The surface that the binder covers on this CHAD domain-containing protein from Cyclobacteriaceae is mostly helical and highly charged. One stretch is rich in lysine and arginine, another sets acidic side chains around a phenylalanine and a leucine, and a loop offers a second phenylalanine.

The target sequence: MQTKVSPVFSVFEKSHQEAIQLFFELSKRIRSKKAGQLYDKLLYLELFADLIGKIHFEQKELSNQLIRDFRPLEKDLKKIIRLKAVEQGLEKRQSNLAIRYNSYEQFIQTHKRGLHKVAFDRIVGSTTLEWSQLLDQVKKSSKGIKVLEVSTAIHQLVQDELEFFELEWKKGMDSRAYKDLHLGLQKIMKLEQLLGHLGLNPIFIARIHTEMKQMIDSLDSWYVNHLEIQFLSQFLAEKPKVSQKYLDWAKELKQKKKGLSSVIEKQASQLFAKILG

The starting design, a helical minibinder of 94 residues: GDERERLRDRIDEAVLRVAGRLREQAHRAVRAFAAAGGASAATRAEFRSLNVYFRYYVFRIFYAIADDDDVDYRDVVQSLVEAAKLERELRRVL

A model of the two together, with the target as the first chain:
Amino acid sequence: MQTKVSPVFSVFEKSHQEAIQLFFELSKRIRSKKAGQLYDKLLYLELFADLIGKIHFEQKELSNQLIRDFRPLEKDLKKIIRLKAVEQGLEKRQSNLAIRYNSYEQFIQTHKRGLHKVAFDRIVGSTTLEWSQLLDQVKKSSKGIKVLEVSTAIHQLVQDELEFFELEWKKGMDSRAYKDLHLGLQKIMKLEQLLGHLGLNPIFIARIHTEMKQMIDSLDSWYVNHLEIQFLSQFLAEKPKVSQKYLDWAKELKQKKKGLSSVIEKQASQLFAKILG
Amino acid sequence: GDERERLRDRIDEAVLRVAGRLREQAHRAVRAFAAAGGASAATRAEFRSLNVYFRYYVFRIFYAIADDDDVDYRDVVQSLVEAAKLERELRRVL
Repeated sequence: MQTKVSPVFSVFEKSHQEAIQLFFELSKRIRSKKAGQLYDKLLYLELFADLIGKIHFEQKELSNQLIRDFRPLEKDLKKIIRLKAVEQGLEKRQSNLAIRYNSYEQFIQTHKRGLHKVAFDRIVGSTTLEWSQLLDQVKKSSKGIKVLEVSTAIHQLVQDELEFFELEWKKGMDSRAYKDLHLGLQKIMKLEQLLGHLGLNPIFIARIHTEMKQMIDSLDSWYVNHLEIQFLSQFLAEKPKVSQKYLDWAKELKQKKKGLSSVIEKQASQLFAKILG
Repeated sequence: GDERERLRDRIDEAVLRVAGRLREQAHRAVRAFAAAGGASAATRAEFRSLNVYFRYYVFRIFYAIADDDDVDYRDVVQSLVEAAKLERELRRVL
């Protein structure tokens, strides 16, 4: 007797296959934009596992397997993506101002080589067993899950994020709150994407999606600016003396952070009035 | 270097393990509260509020660890303290 697989598992299986293909391509060439694509896939698969865990609470071993087997890779890829954003900021500044920051560029390239080596060693040192074990576990854990149960769990997860936003808002917007908001809005957008993959209607109307996307774009800019400050500060902390151009740049980055924060707080106030109240 | 990163990974694992135990204890309290029945509207509202704040502090721990490049471990410890306090209060309401 054939057992019908869950439509939920079918969506997972497709994404899992795409992730394995990206993983294989990175094993051949680690310096590729596919690192970012694999990272995005790992986040989607992790969200899927969290969703299954919310429906079948006793299936916590799935989350533990993801943490043990895949979070180290996720962290390696995240570091590469973050450093690429910092590198792009340097390249843009050098081009716009016709100024060279050669010592900082060397600092970035040294770190970039190190991060690529760590990620490559992990990928090459891994087997496909971990990937097949994850697929088998999700297949078992998702058996019998109906699309309506997934929709209900997604709505609950979105409601949880909205409640957390409200608490962050009441507590006051500090740097931590911006990071949490960034992660939470991205999670909501991924959950909306999953609803679409399952053939279900979105939770929010198109106008709210547009506002969320605008806020995510502002948070992306804020986050890149934050990383630029962080990495430049790390470089400066290692130098006994630096030329004025570095101090000028650090000051400009901090000023930009204030402007981005102001935009985000206005967007948050407008958006939260519509979806929390 | 490698020594510092290995220490951070061990700290992260320990934090997540403690948060996981608190979550399991809170889940048992939630199930026991639901099974008891007969609670007043005021008692139900109190329990729900405690559970929301508990889940919030666990959420903060999880998101802090997910953001690996700038983890504020003072905030993580504070969140653990609050989560533990709230878990204890959830059991007391029973």

All structures and binding effects described here are computed predictions, and none has been measured. Each step makes one or more swaps in the binder and compares the result with the best design so far.

Step 1 puts F59I into the starting design, and the change is predicted to impair binding. Phe59, on the binder's second helix, rests against the target's Phe164 and Asp180. The isoleucine variant cannot be placed reliably on the target, so its contacts are unknown, but the smaller side chain may give up packing that this design needs. Phe59 stays.

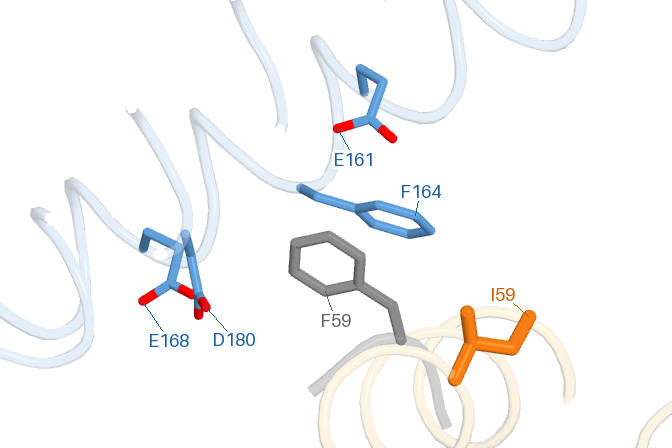
F59I, overlaid on the earlier pose, with the old side chain gray, the new one orange and target residues Glu161, Phe164, Glu168 and Asp180 blue. Dashes in these pictures mark polar contacts in a single prediction; the text goes by what most predictions agree on, which may be fewer bonds.

Engineered into the starting design at step 2, R60Q loosens predicted binding. The binder's Arg60, also on the second helix, forms salt bridges with the target's Glu168 and Asp180 and a backbone hydrogen bond with Arg176, although it lies near the positive charges of Lys171 and Arg176. The variant has no dependable pose. Neutral glutamine cannot form salt bridges, which plausibly accounts for the loss, and the swap is dropped.

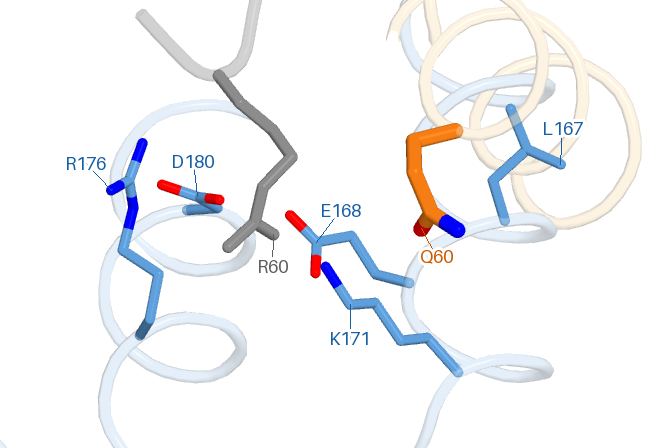
R60Q, overlaid on the earlier pose, near target Glu168, Lys171, Arg176 and Asp180.

For the R55K variant of step 3, predicted affinity rises sharply. Arg55, on the binder's second helix, pairs with the target's Asp160 and Glu163 and leans on Phe164. Lysine keeps both salt bridges and packs against Asp160 instead. Its compact charged tip may fit this acidic patch better than arginine's broad one, though so modest a shift hardly explains the size of the gain. R55K is carried forward.

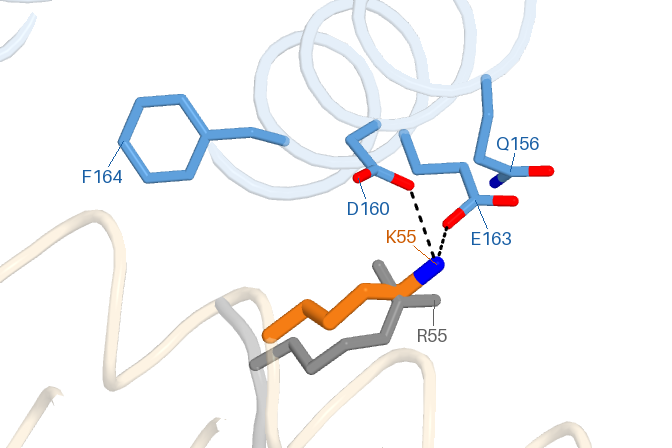
R55K beside target Asp160, Glu163 and Phe164.

Swapped into the best design so far at step 4, E13D does not appreciably alter predicted binding. Glu13, on the binder's first helix, lies against the target's Ile67 and Arg68, while the shorter aspartate only grazes Arg71. That packing seems to contribute little. Glu13 is retained.

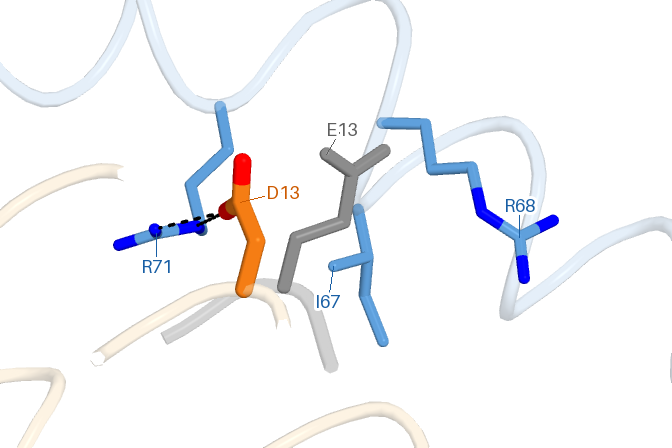
E13D with target Ile67, Arg68 and Arg71.

Step 5 introduces Y56L, which greatly loosens modelled binding. From the second helix, the binder's Tyr56 spreads across the target's Phe164, Leu167 and Glu168. No trustworthy pose emerges with leucine. Hydrophobicity alone appears insufficient here, perhaps because a flat ring with a polar tip suits a patch that is both greasy and acidic. Tyr56 stays.

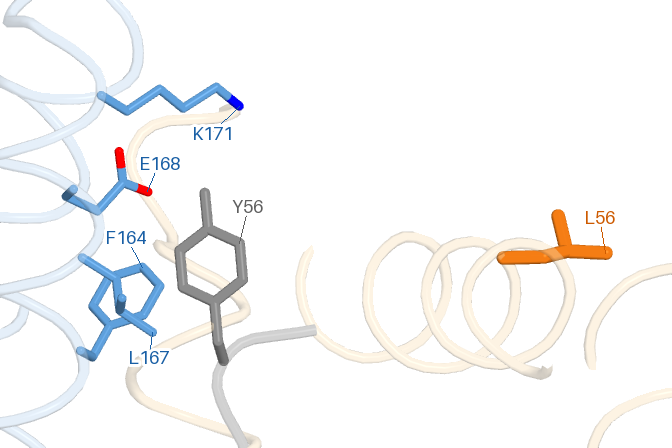
Y56L, overlaid on the earlier pose, with target Phe164, Leu167, Glu168 and Lys171.

Step 6 combines R23K, Y53F and D68T, and predicted affinity falls steeply. Beforehand, the binder's Arg23 on the first helix only brushes target Asp50, Tyr53 on the second rests on target Leu167, and Asp68 in the following loop pairs with target Lys75. The variant's placement is uncertain. Losing the loop's negative charge or the tyrosine hydroxyl could matter, but the three swaps cannot be judged separately, and none is kept.

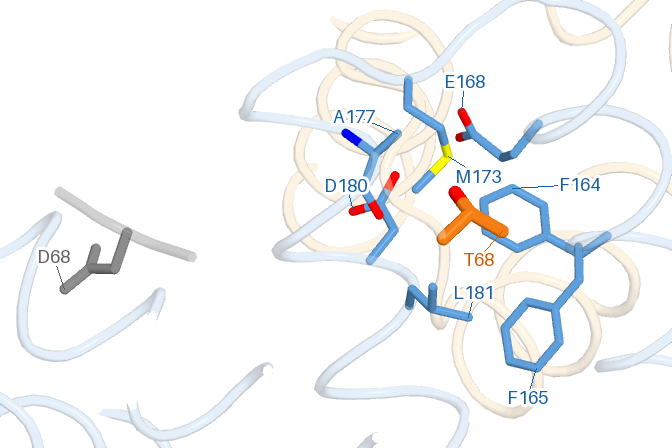
D68T, overlaid on the earlier pose, with target residues including Phe164, Glu168, Met173 and Asp180.

Swapped in together at step 7, E24V, V52L and F62K boost predicted binding. On the first helix, the binder's Glu24 touches only the target's Lys60, whereas valine also meets Phe57 and Glu58 in the target's loop. On the second helix, the binder's Val52 scarcely reaches target Glu163 and Leu167, and the longer leucine settles against both. The binder's Phe62 has no steady partner, and lysine there comes near the like charge of target Lys187.

Elsewhere, the binder's Glu5, Asp12 and Arg17 gain contacts with target Lys75, Arg71 and Asn64 respectively, while its Leu16 leaves Arg71. Better nonpolar packing is a reasonable explanation, though no single swap can take the credit. All three are carried forward.

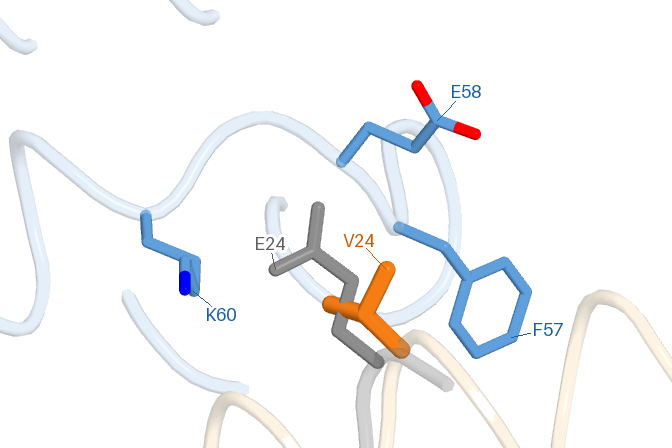
E24V with target Phe57, Glu58 and Lys60.

Engineered into this design at step 8, D9R loosens computed binding. Asp9, on the binder's first helix, makes a salt bridge with the target's Lys75. Arginine instead lies against target Pro72 and approaches the positive Arg122. The binder's Glu5 also loses its bridge to Lys75, and its Asp12 parts from target Arg71. A positive charge probably suits this basic stretch poorly, and Asp9 remains.

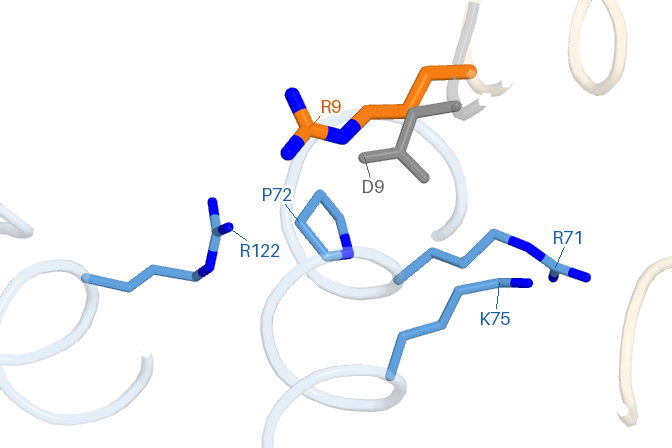
D9R among target Arg71, Pro72, Lys75 and Arg122.

Step 9 returns to F59I, and predicted affinity rises relative to the best design so far. Here the binder's Phe59 contacts the target's Asp160, Glu161 and Phe164. Isoleucine keeps Asp160 and Phe164, and the binder's Tyr63, one helical turn away, gains contact with target Gly184.

The same swap was unfavorable in step 1, but the binder has since changed at four positions, three of them on this helix. Those neighbors may let a smaller, branched side chain fit, so a swap's predicted value depends on the sequence around it. F59I is carried forward.

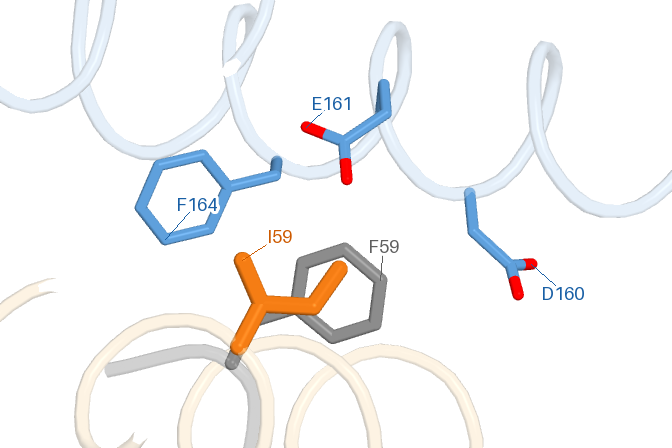
F59I beside target Asp160, Glu161 and Phe164.

At step 10, E5H, Y63M and D70E together impair predicted binding. The binder's Glu5, on the first helix, pairs with target Lys79, which histidine hardly reaches. Its Tyr63 hydrogen-bonds to the target's Glu161 and packs against that residue, Phe164, Asp180, Leu183 and Gly184; methionine loses Glu161 and Gly184. In the binder's loop, Glu70 keeps the bridge that Asp70 makes to target Lys179 and adds hydrogen bonds to His226 and Gln230. The first helix also loses contacts with target Arg71 and Asn64. The losses apparently outweigh the additions, and the set is discarded.

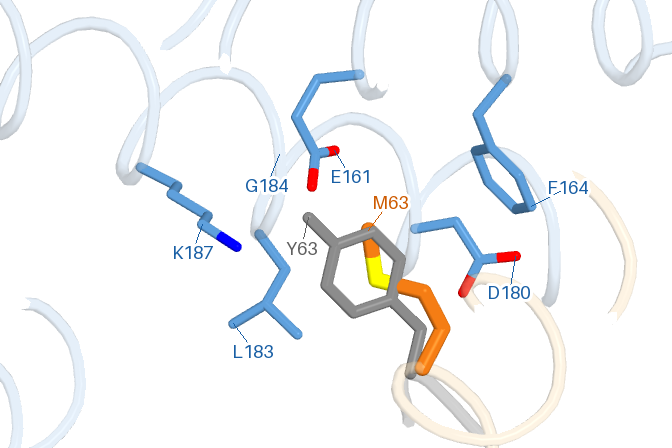
Y63M with target Glu161, Phe164, Asp180, Leu183 and Gly184.

Introduced at step 11, R17M roughly preserves predicted binding. Arg17, on the binder's first helix, touches the target's Asn64 but sits near the like-charged Arg68. Methionine removes that charge, keeps Asn64 and adds target Ile67, while the binder's Arg23 meets target Gly53. These changes look helpful, so the contacts do not explain the level result. Arg17 stays.

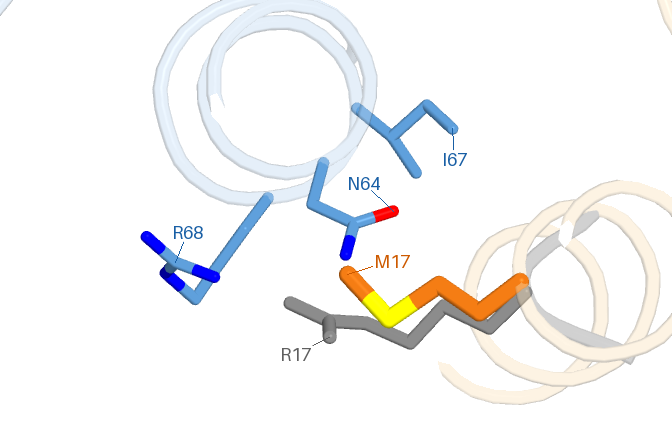
R17M with target Asn64, Ile67 and Arg68.

For the R60K variant of step 12, computed affinity stays about level. The binder's Arg60 now bridges to the target's Glu168, close to Lys171 and Arg176. Lysine lacks that bridge and remains near Lys171. In the binder's loop, Asp67 gains a salt bridge with target Arg176, while Asp68 and Asp70 lose contacts with target Lys75 and Lys179. The Glu168 bridge thus seems dispensable, at least when the positive charge remains. The swap is not adopted.

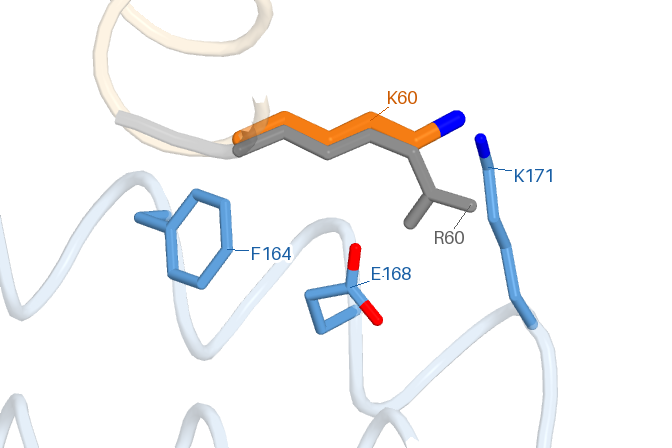
R60K near target Phe164, Glu168 and Lys171.

Swapped in at step 13, R60N severely impairs predicted binding. Asparagine trades the bridge to target Glu168 for hydrogen bonds with Arg176. The binder's Tyr56 also loses its hydrogen bond to Glu168, and its Asp12 and Arg28 stop packing against target Arg71 and Phe57. With lysine tolerated and both neutral amides unfavorable, position 60 appears to need a long, positive side chain. Arg60 stays.

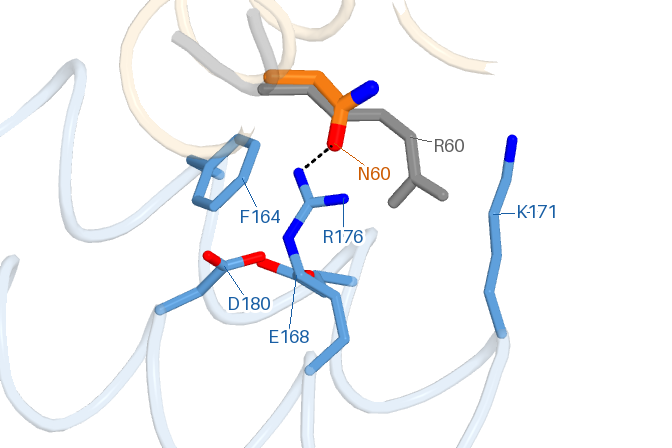
R60N with target Glu168, Lys171, Arg176 and Asp180.

Engineered in together at step 14, D12I, K62L and D67P greatly loosen modelled binding. Each replaces a salt-bridging binder residue: Asp12 on the first helix pairs with target Arg71 and Lys75, Lys62 on the second now pairs with target Asp50, and Asp67 in the loop pairs with target Lys179. The variant has no reliable pose. None of the new side chains is charged, and proline may also distort the loop, but the blame cannot be divided. All three are dropped.

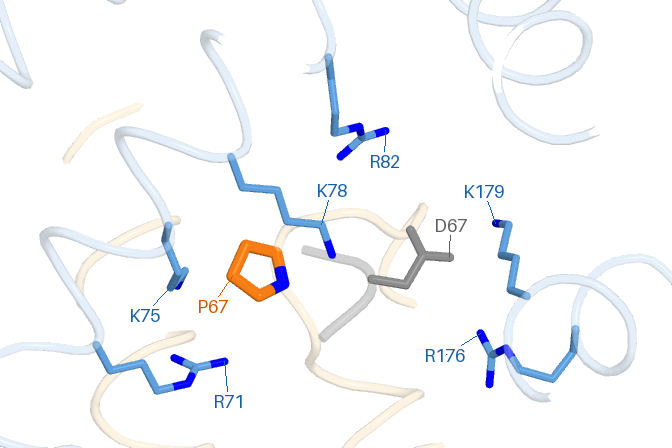
D67P, overlaid on the earlier pose, with target residues including Lys78, Arg82, Arg176 and Lys179.

For the R28K variant of step 15, predicted affinity is essentially unchanged. Arg28, on the binder's first helix, rests on the target's Phe57 and pairs with Glu58. Lysine does both and also packs against Glu58, while the binder's Arg60 gains contact with target Arg176. Either basic side chain seems to serve, and Arg28 is retained.

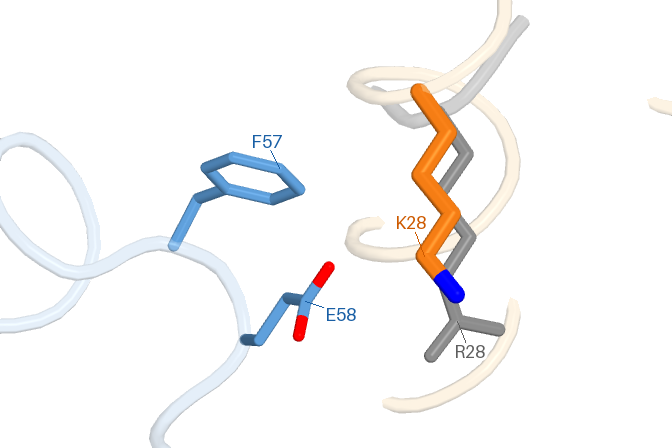
R28K beside target Phe57 and Glu58.

The best design overall comes from step 9. It carries E24V, V52L, R55K, F59I and F62K, and is predicted to bind far better than the start, with a confidently modelled interface.

Its sequence: GDERERLRDRIDEAVLRVAGRLRVQAHRAVRAFAAAGGASAATRAEFRSLNLYFKYYVIRIKYAIADDDDVDYRDVVQSLVEAAKLERELRRVL

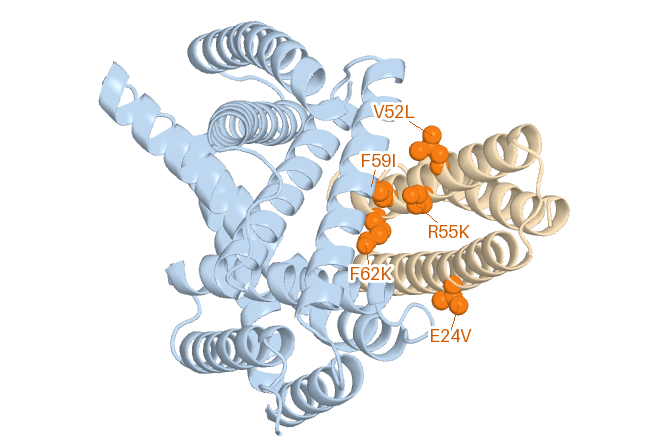
The final complex, with the target pale blue, the binder pale orange and the side chains that differ from the start as orange spheres.

Against this target, the predictions favor a second helix that covers the target's Phe164 and Leu167 while pairing with the acids around them. On the binder, that means tyrosine rather than leucine at 56, lysine rather than arginine at 55, and arginine or lysine at 60. Isoleucine is favored at 59 only in the later sequence. The binder's Val24, Leu52, Lys62 and Tyr63 also belong to the preferred interface, though their support comes from combined swaps.

Facing the target's basic residues, the predictions favor acidic side chains, most clearly the binder's Asp9 and, less certainly, its Glu5, Asp12, Asp67 and Asp68. Binder positions 13, 17 and 28 tolerate the alternatives tried. The changes to avoid, on these predictions, are a positive charge at 9, loss of the ring at 56, a neutral amide at 60 and the removal of several salt bridges at once.